User: The target is a carrier domain-containing protein from Streptosporangiaceae.

Target sequence: MGSVTTLTDQIREIWEEVLGISPIDDHDDVFDLGGHSLTITQIIVRMRKRLGVEVELDDFFDNPTIAGIVKLLGDD

Starting minibinder sequence: PSPEERYKMALRLFNLSEEEADVLARAVKSNPEKAEAQFPTFAEYIRKIMEKLGEPPGIINEKLKILEKAFKELVKEVKQ

A model of the two together, with the target as the first chain:
Amino acid sequence: MGSVTTLTDQIREIWEEVLGISPIDDHDDVFDLGGHSLTITQIIVRMRKRLGVEVELDDFFDNPTIAGIVKLLGDD
Amino acid sequence: PSPEERYKMALRLFNLSEEEADVLARAVKSNPEKAEAQFPTFAEYIRKIMEKLGEPPGIINEKLKILEKAFKELVKEVKQ
């Protein structure tokens, strides 16, 4: 209960790393933060390697926020 | 090589990993119209990265020509 890092926290860390921005709000739109196909691709690869989750570039176009991506992964 | 393979090879010229190239190629296949709309912005971002790394402008231009040609071939294949 105490020190559990959530999936949301782990995804936020990856976004902050790739975009060079901190803090990022869960409802911030990745494209408004300066994200584009290459930076989002780097996020996707890190999410796969570090978190074992699979998302595609089109998922980000439809779900451009951390909260949106977390919901997408939870609903599957 | 297939248009998809040529596009991924061209992306590797910009130091993208195989996994990153795969993600980008799948996006073109999934939504070629959106990929076309975004390509100029994508290419300009890649140019800026290569400039920051100190790659000569002429080399960057040649790599971008290869990338654009491969991109257009993949889009053409997907739309057919």
């Amino acid at each position: 209960m105490g020190s559990v890092t959530t999936l949301t926290d782990q995804i936020r860390e990856i976004w902050e790393e790739v975009l060079g921005i901190s803090p990022i709000d869960d409802h911030d739109d990745v494209f408004d933060l300066g994200g584009h196909s290459l930076t989002i691709t780097q996020i996707i690869v890190r999410m796969r390697k570090r978190l074992g989750v699979e998302v595609e570039l089109d998922d980000f176009f439809d779900n451009p926020t951390i909260a949106g991506i977390v919901k997408l992964l939870g609903d599957d | 090589p297939s248009p998809e393979e040529r596009y991924k090879m061209a992306l590797r010229l910009f130091n993208l990993s195989e996994e990153e190239a795969d993600v980008l190629a799948r996006a073109v296949k999934s939504n070629p119209e959106k990929a076309e709309a975004q390509f100029p912005t994508f290419a300009e971002y890649i140019r800026k990265i290569m400039e920051k790394l100190g790659e000569p402008p002429g080399i960057i231009n040649e790599k971008l020509k290869i990338l654009e040609k491969a991109f257009k071939e993949l889009v053409k294949e997907v739309k057919q």

Model: The structures and binding changes all come from a model's prediction of each variant's interface, not from measurement.

User: Is predicted binding gained or reduced with L24I and S30K in the binder?

Model: Reduced. In the starting design, which is the baseline, both positions lie in helix 2: L24 rests against target S37 and T41, and S30 hydrogen-bonds to target D58. The variant has no reliable placement on the target, so its contacts are unknown, and neither change can be blamed alone.

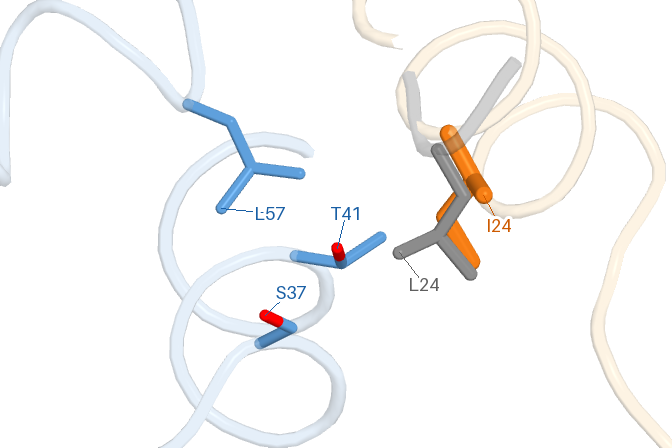
L24I is shown near target S37, T41 and L57, with the old side chain gray, the new one orange and target residues blue. Throughout, dashed lines are the polar contacts of just the one model drawn; the text goes by what most predictions agree on, which may be fewer bonds.

User: Would R26N be expected to help or hurt the interaction with the target?

Model: Hurt. R26, in helix 2, lies against target E56 and forms a salt bridge with it. Asparagine is shorter and uncharged, so losing that pairing is a plausible cause, though the modelled complex is too uncertain to confirm it.

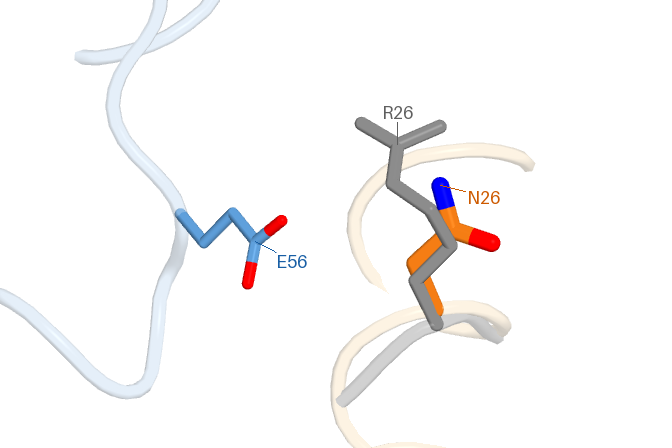
R26N is shown beside target E56.

User: How would V23H with S30H change the binder's modelled engagement with the target?

Model: The pair weakens it. On helix 2, V23 sits against target T41 and I44, while S30 bonds to target D58. No dependable pose emerges with the histidines. A larger, polar ring may suit the valine's partly nonpolar patch poorly, but the change at 30 could also contribute.

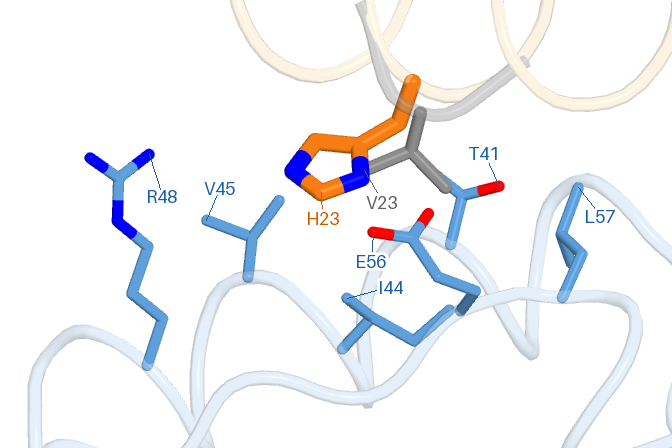
V23H is shown among target T41, I44, V45 and L57.

User: In the computational model, does E19N tighten or loosen the complex?

Model: It loosens the complex. E19, in helix 2, leans on target V45. The shorter asparagine may lack the reach or charge this spot favors, although the variant's own contacts cannot be read with confidence.

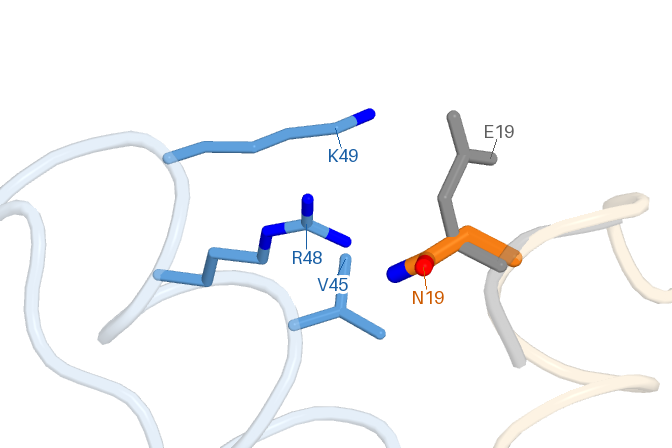
E19N, laid onto the baseline's pose, is shown near target V45, R48 and K49.

User: Do I46L and I49R together weaken or strengthen the binder's predicted grip?

Model: They strengthen it, and both enter the baseline. These helix 3 positions only graze target L38 before and after, and R49 adds a faint touch on target Q42. Arginine may suit that polar neighbor, but such light contacts do not explain the gain or show which change supplies it.

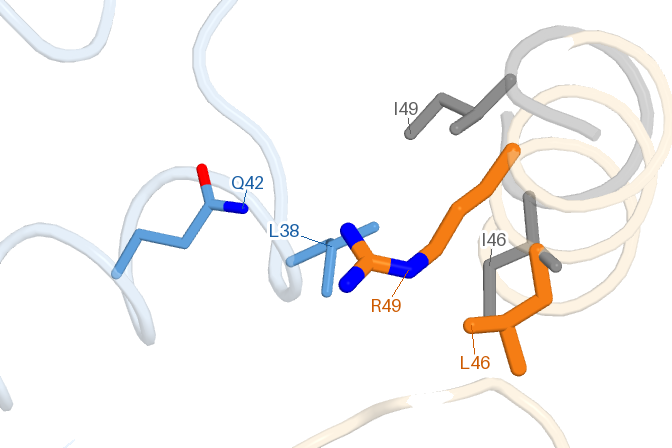
I46L and I49R are shown with target L38 and Q42.

User: Does the A27I variant lose predicted affinity for the target?

Model: Yes, computed affinity is lost. A27, in helix 2, fits against target L57. Isoleucine keeps that contact and also reaches target S37, I40 and F61. Elsewhere, binder L24, N31 and K34 gain contacts with target L38, F61 and F31, respectively. However, binder R26 loses its salt bridge to target E56, and binder Q38 leaves target F61. The extra bulk seems to shift the binder into a poorer fit despite the added contacts.

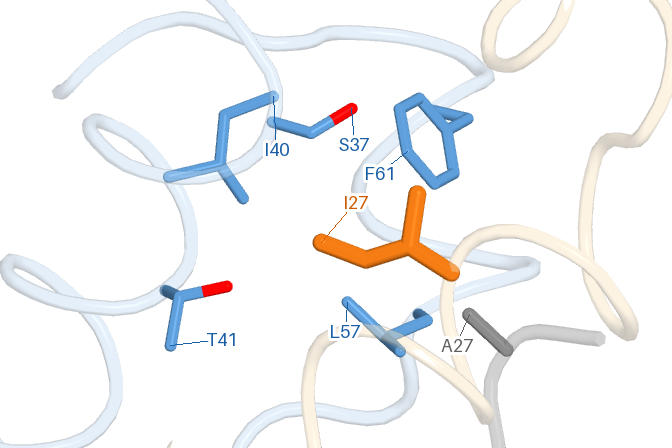
A27I is shown among target S37, I40, T41, L57 and F61.

User: Is modelled binding gained or reduced with V23W and N31K?

Model: Greatly reduced. In the current baseline, binder V23 nestles among target T41, I44 and L57, while N31, in a binder loop, only brushes target D58. The variant cannot be placed reliably. Crowding by tryptophan is a reasonable suspicion, though its effect is not separated from the lysine's.

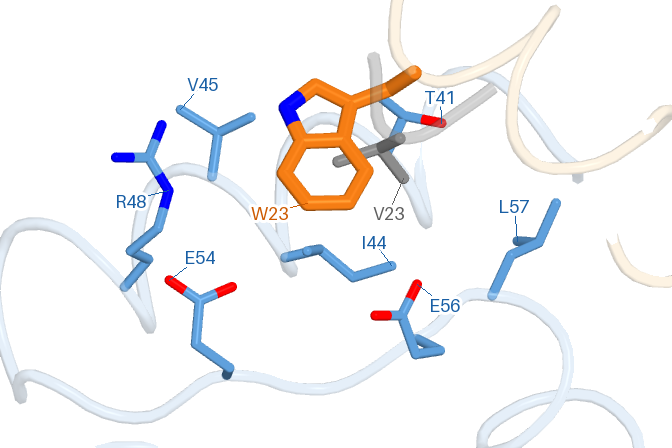
V23W is shown with target residues including T41, I44, R48 and L57.

User: Would R26W with Y45D help or hurt the predicted interaction?

Model: Hurt. W26 lies against target E56 and hydrogen-bonds to it, replacing the salt bridge. In helix 3, D45 touches target H36 as the tyrosine does. The hydrogen bond to target D58 also passes from binder S30 to N31. The cost might come from the lost charge pairing, the new charge at 45, or both.

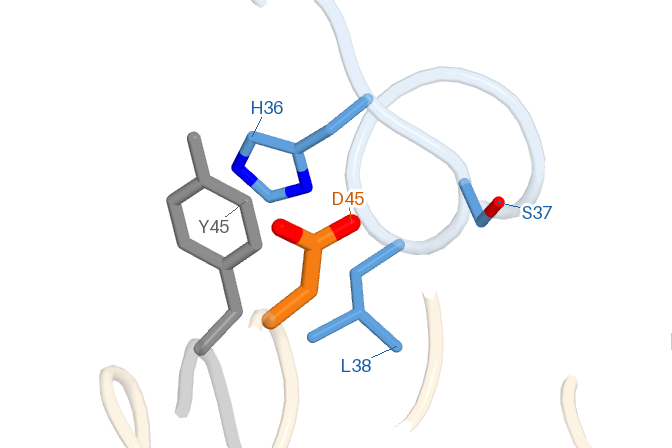
Y45D is shown near target H36, S37 and L38.

User: How would V23W with Y45H change the computed engagement?

Model: It weakens engagement sharply. The baseline sets V23 against target T41, I44 and L57, and Y45 against target H36, but the variant yields no trustworthy arrangement. Both variants carrying W23 fare badly, which suggests limited room there, although neither tests it alone.

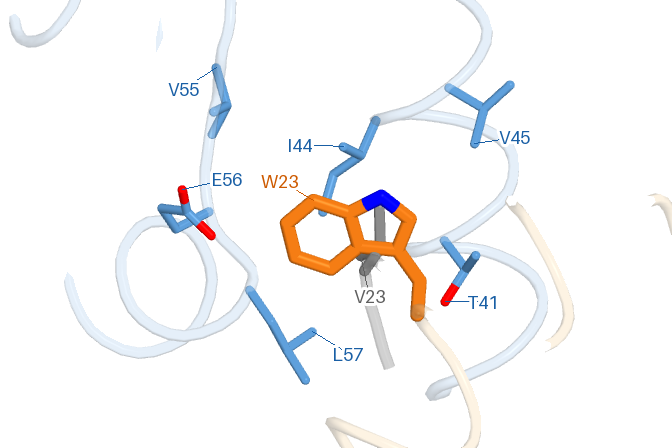
V23W is shown with target residues including T41, I44, V55 and L57.

User: In the model, does E19V tighten or loosen the complex?

Model: It loosens the complex considerably, leaving the pose uncertain. In this baseline, binder E19 both touches target V45 and forms a salt bridge with target K49. Nonpolar valine and polar asparagine both fall short here, so glutamate's length and negative charge probably matter.

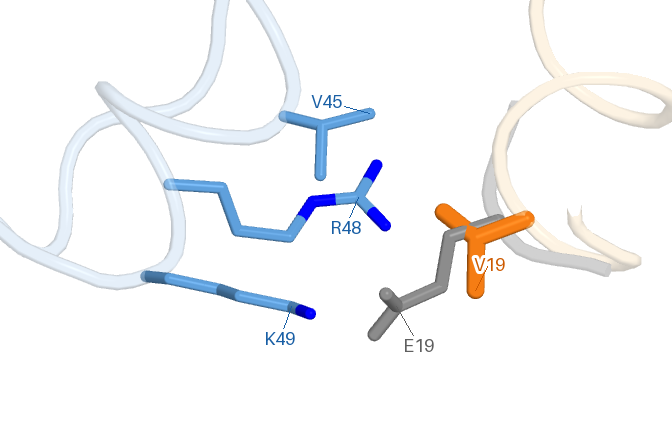
E19V is shown beside target V45, R48 and K49.

User: Is V23M predicted to weaken or strengthen the binder's grip?

Model: Weaken it, by a large margin. Valine's fit against target T41, I44 and L57 gives way to a complex with no well-defined geometry. Methionine is nonpolar too, so hydrophobicity alone seems insufficient. The site appears to prefer a compact, branched side chain.

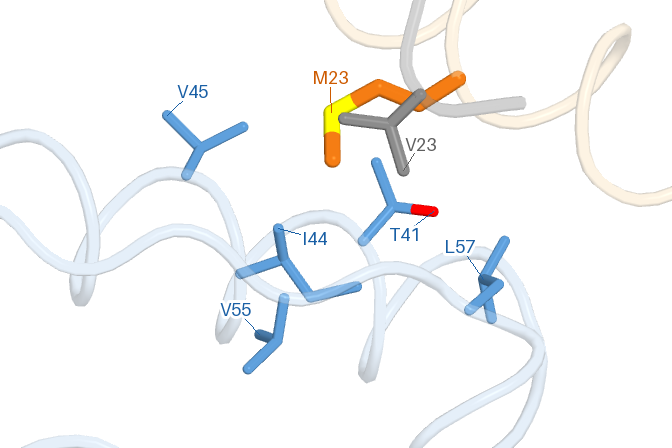
V23M is shown among target T41, I44, V45, V55 and L57.

User: Does the L16F variant lose affinity in the prediction?

Model: Yes, the predicted loss is large. L16 sits in a binder loop and meets target L38, leucine against leucine. A broad, rigid ring may not fit the same space, but the model offers no reliable pose to check that against.

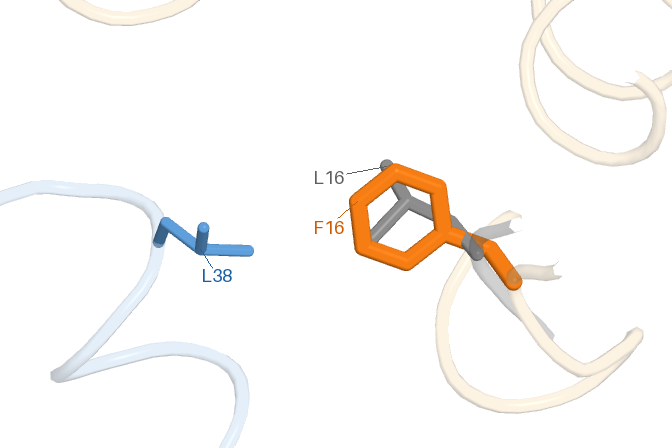
L16F is shown next to target L38.

User: Is computed binding gained or reduced with K34M and R49S?

Model: Neither; it is about the same, and the baseline stays. In helix 3, M34 rests on target F61 as the lysine does, probably because both offer a long, flexible chain to the ring. S49 gives up arginine's glancing contacts with target L38 and Q42. Those seem dispensable, unless the two changes offset each other.

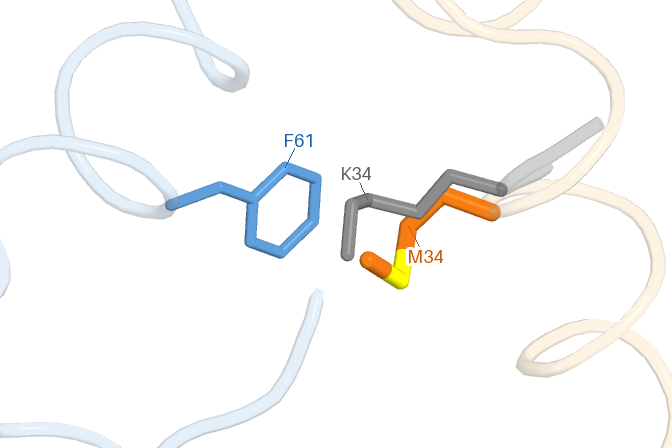
K34M is shown beside target F61.

User: Would A27G with R49K be expected to help or hurt the interaction?

Model: Hurt. G27 hardly reaches target L57, which alanine contacts properly, and K49 has no consistent partner on the target. Glycine removes a methyl group and tends to destabilize helices. Together with A27I, this suggests that alanine is a good size for the spot, though R49K may share the blame.

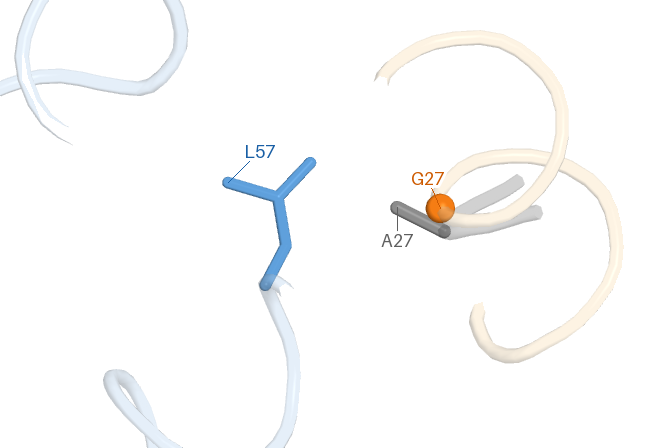
A27G is shown next to target L57.

User: How would R26H with Y45H change the predicted engagement?

Model: It leaves engagement about unchanged, so neither is kept. H26 trades the salt bridge with target E56 for a hydrogen bond and close contact, and H45 stays against target H36. Binder E19 gains packing against target K49, while binder S30 loses its bond to target D58. The E56 salt bridge is apparently replaceable, at least in this combination.

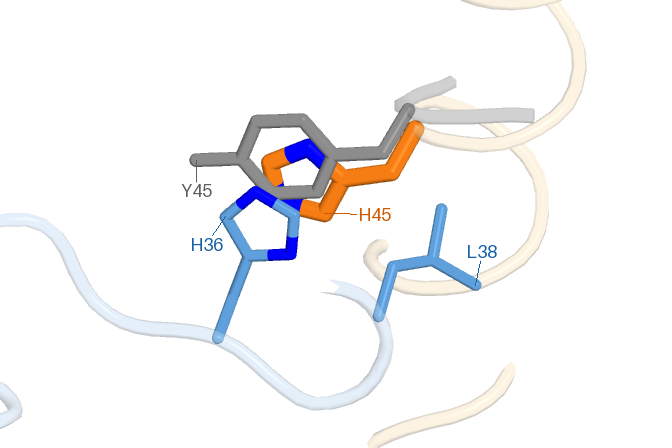
Y45H is shown near target H36 and L38.

User: Do K34R and F42L tighten or loosen the modelled complex?

Model: They tighten it greatly, and both join the baseline. R34 keeps lysine's contact with target F61 and adds salt bridges to target D58 and D62. Further along helix 3, F42 lies against target S37, whereas L42 just skims target L38. Arginine's broad, charged tip can span neighboring acidic groups, which is an appealing explanation, but the leucine's share is not isolated.

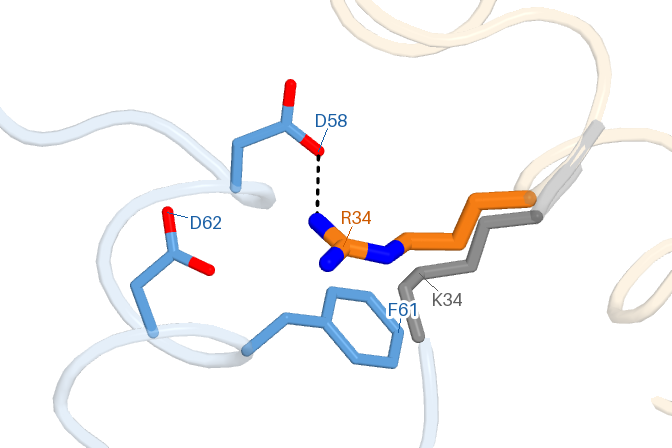
K34R is shown with target D58, F61 and D62.

User: Does S30G weaken or strengthen the predicted grip?

Model: Neither, the modelled grip is essentially unchanged, and serine stays. Glycine loses the hydrogen bond to target D58 and keeps only a slight contact. That bond seems to add little here, perhaps because binder R34 now also engages the same aspartate.

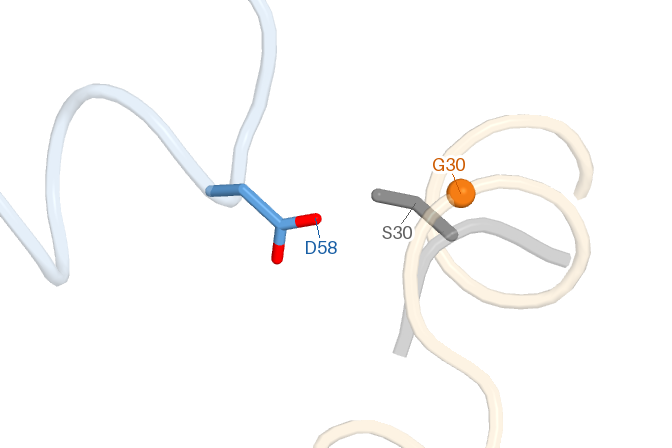
S30G is shown beside target D58.

User: Does the Y45A variant lose predicted affinity?

Model: No, it gains affinity in the model and becomes the baseline. Tyrosine lies against target H36, whereas alanine meets target L38. A small, helix-favoring side chain may let helix 3 settle against that leucine. Aspartate and histidine, each tried alongside other changes, stay with target H36 wherever a pose is clear.

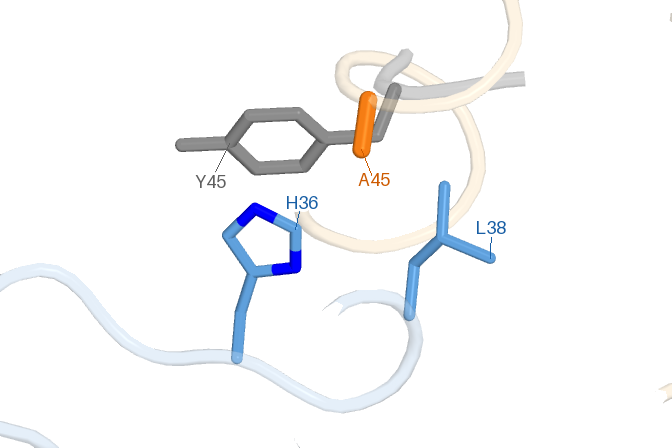
Y45A is shown near target H36 and L38.

User: Which design ranks best overall?

Model: The one carrying K34R, F42L, Y45A, I46L and I49R. It has a confidently modelled interface and is predicted to bind far better than the starting design.

Its sequence: PSPEERYKMALRLFNLSEEEADVLARAVKSNPERAEAQFPTLAEALRKRMEKLGEPPGIINEKLKILEKAFKELVKEVKQ

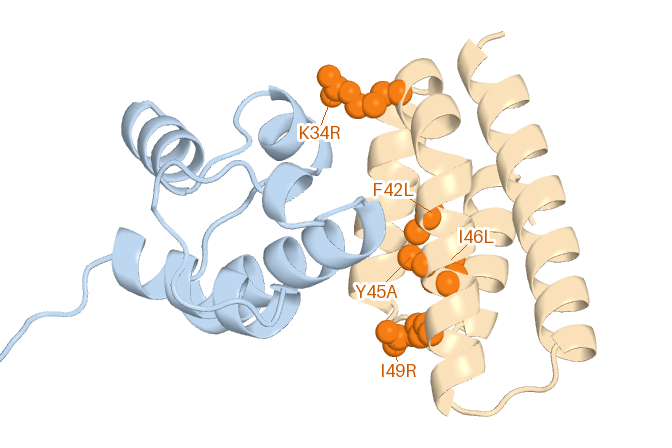
The whole final complex is shown with the target pale blue, the binder pale orange and the side chains that differ from the start as orange spheres.

User: What does this target want from a binder?

Model: The predictions favor a closely fitted nonpolar center. On helix 2, compact V23 meets target T41, I44 and L57, small A27 meets target L57, and L24 and E20 flank target T41. Binder L16, L42, A45 and L46 gather around target L38, with alanine preferred to tyrosine at 45. Binder T41 rests on target H36, and binder Q38 on target F61.

Around that center, they favor long side chains of complementary charge: E19 by target V45 and K49, R26 by target E56, and R34 across target F61 to D58 and D62. Histidine appears tolerable at binder position 26, and positions 30 and 49 seem less demanding.

They disfavor larger side chains at binder position 23, phenylalanine at 16, short neutral residues at 19, asparagine at 26, and isoleucine or probably glycine at 27. Added bulk can create contacts and still lower predicted binding, so fit appears to count for more than size.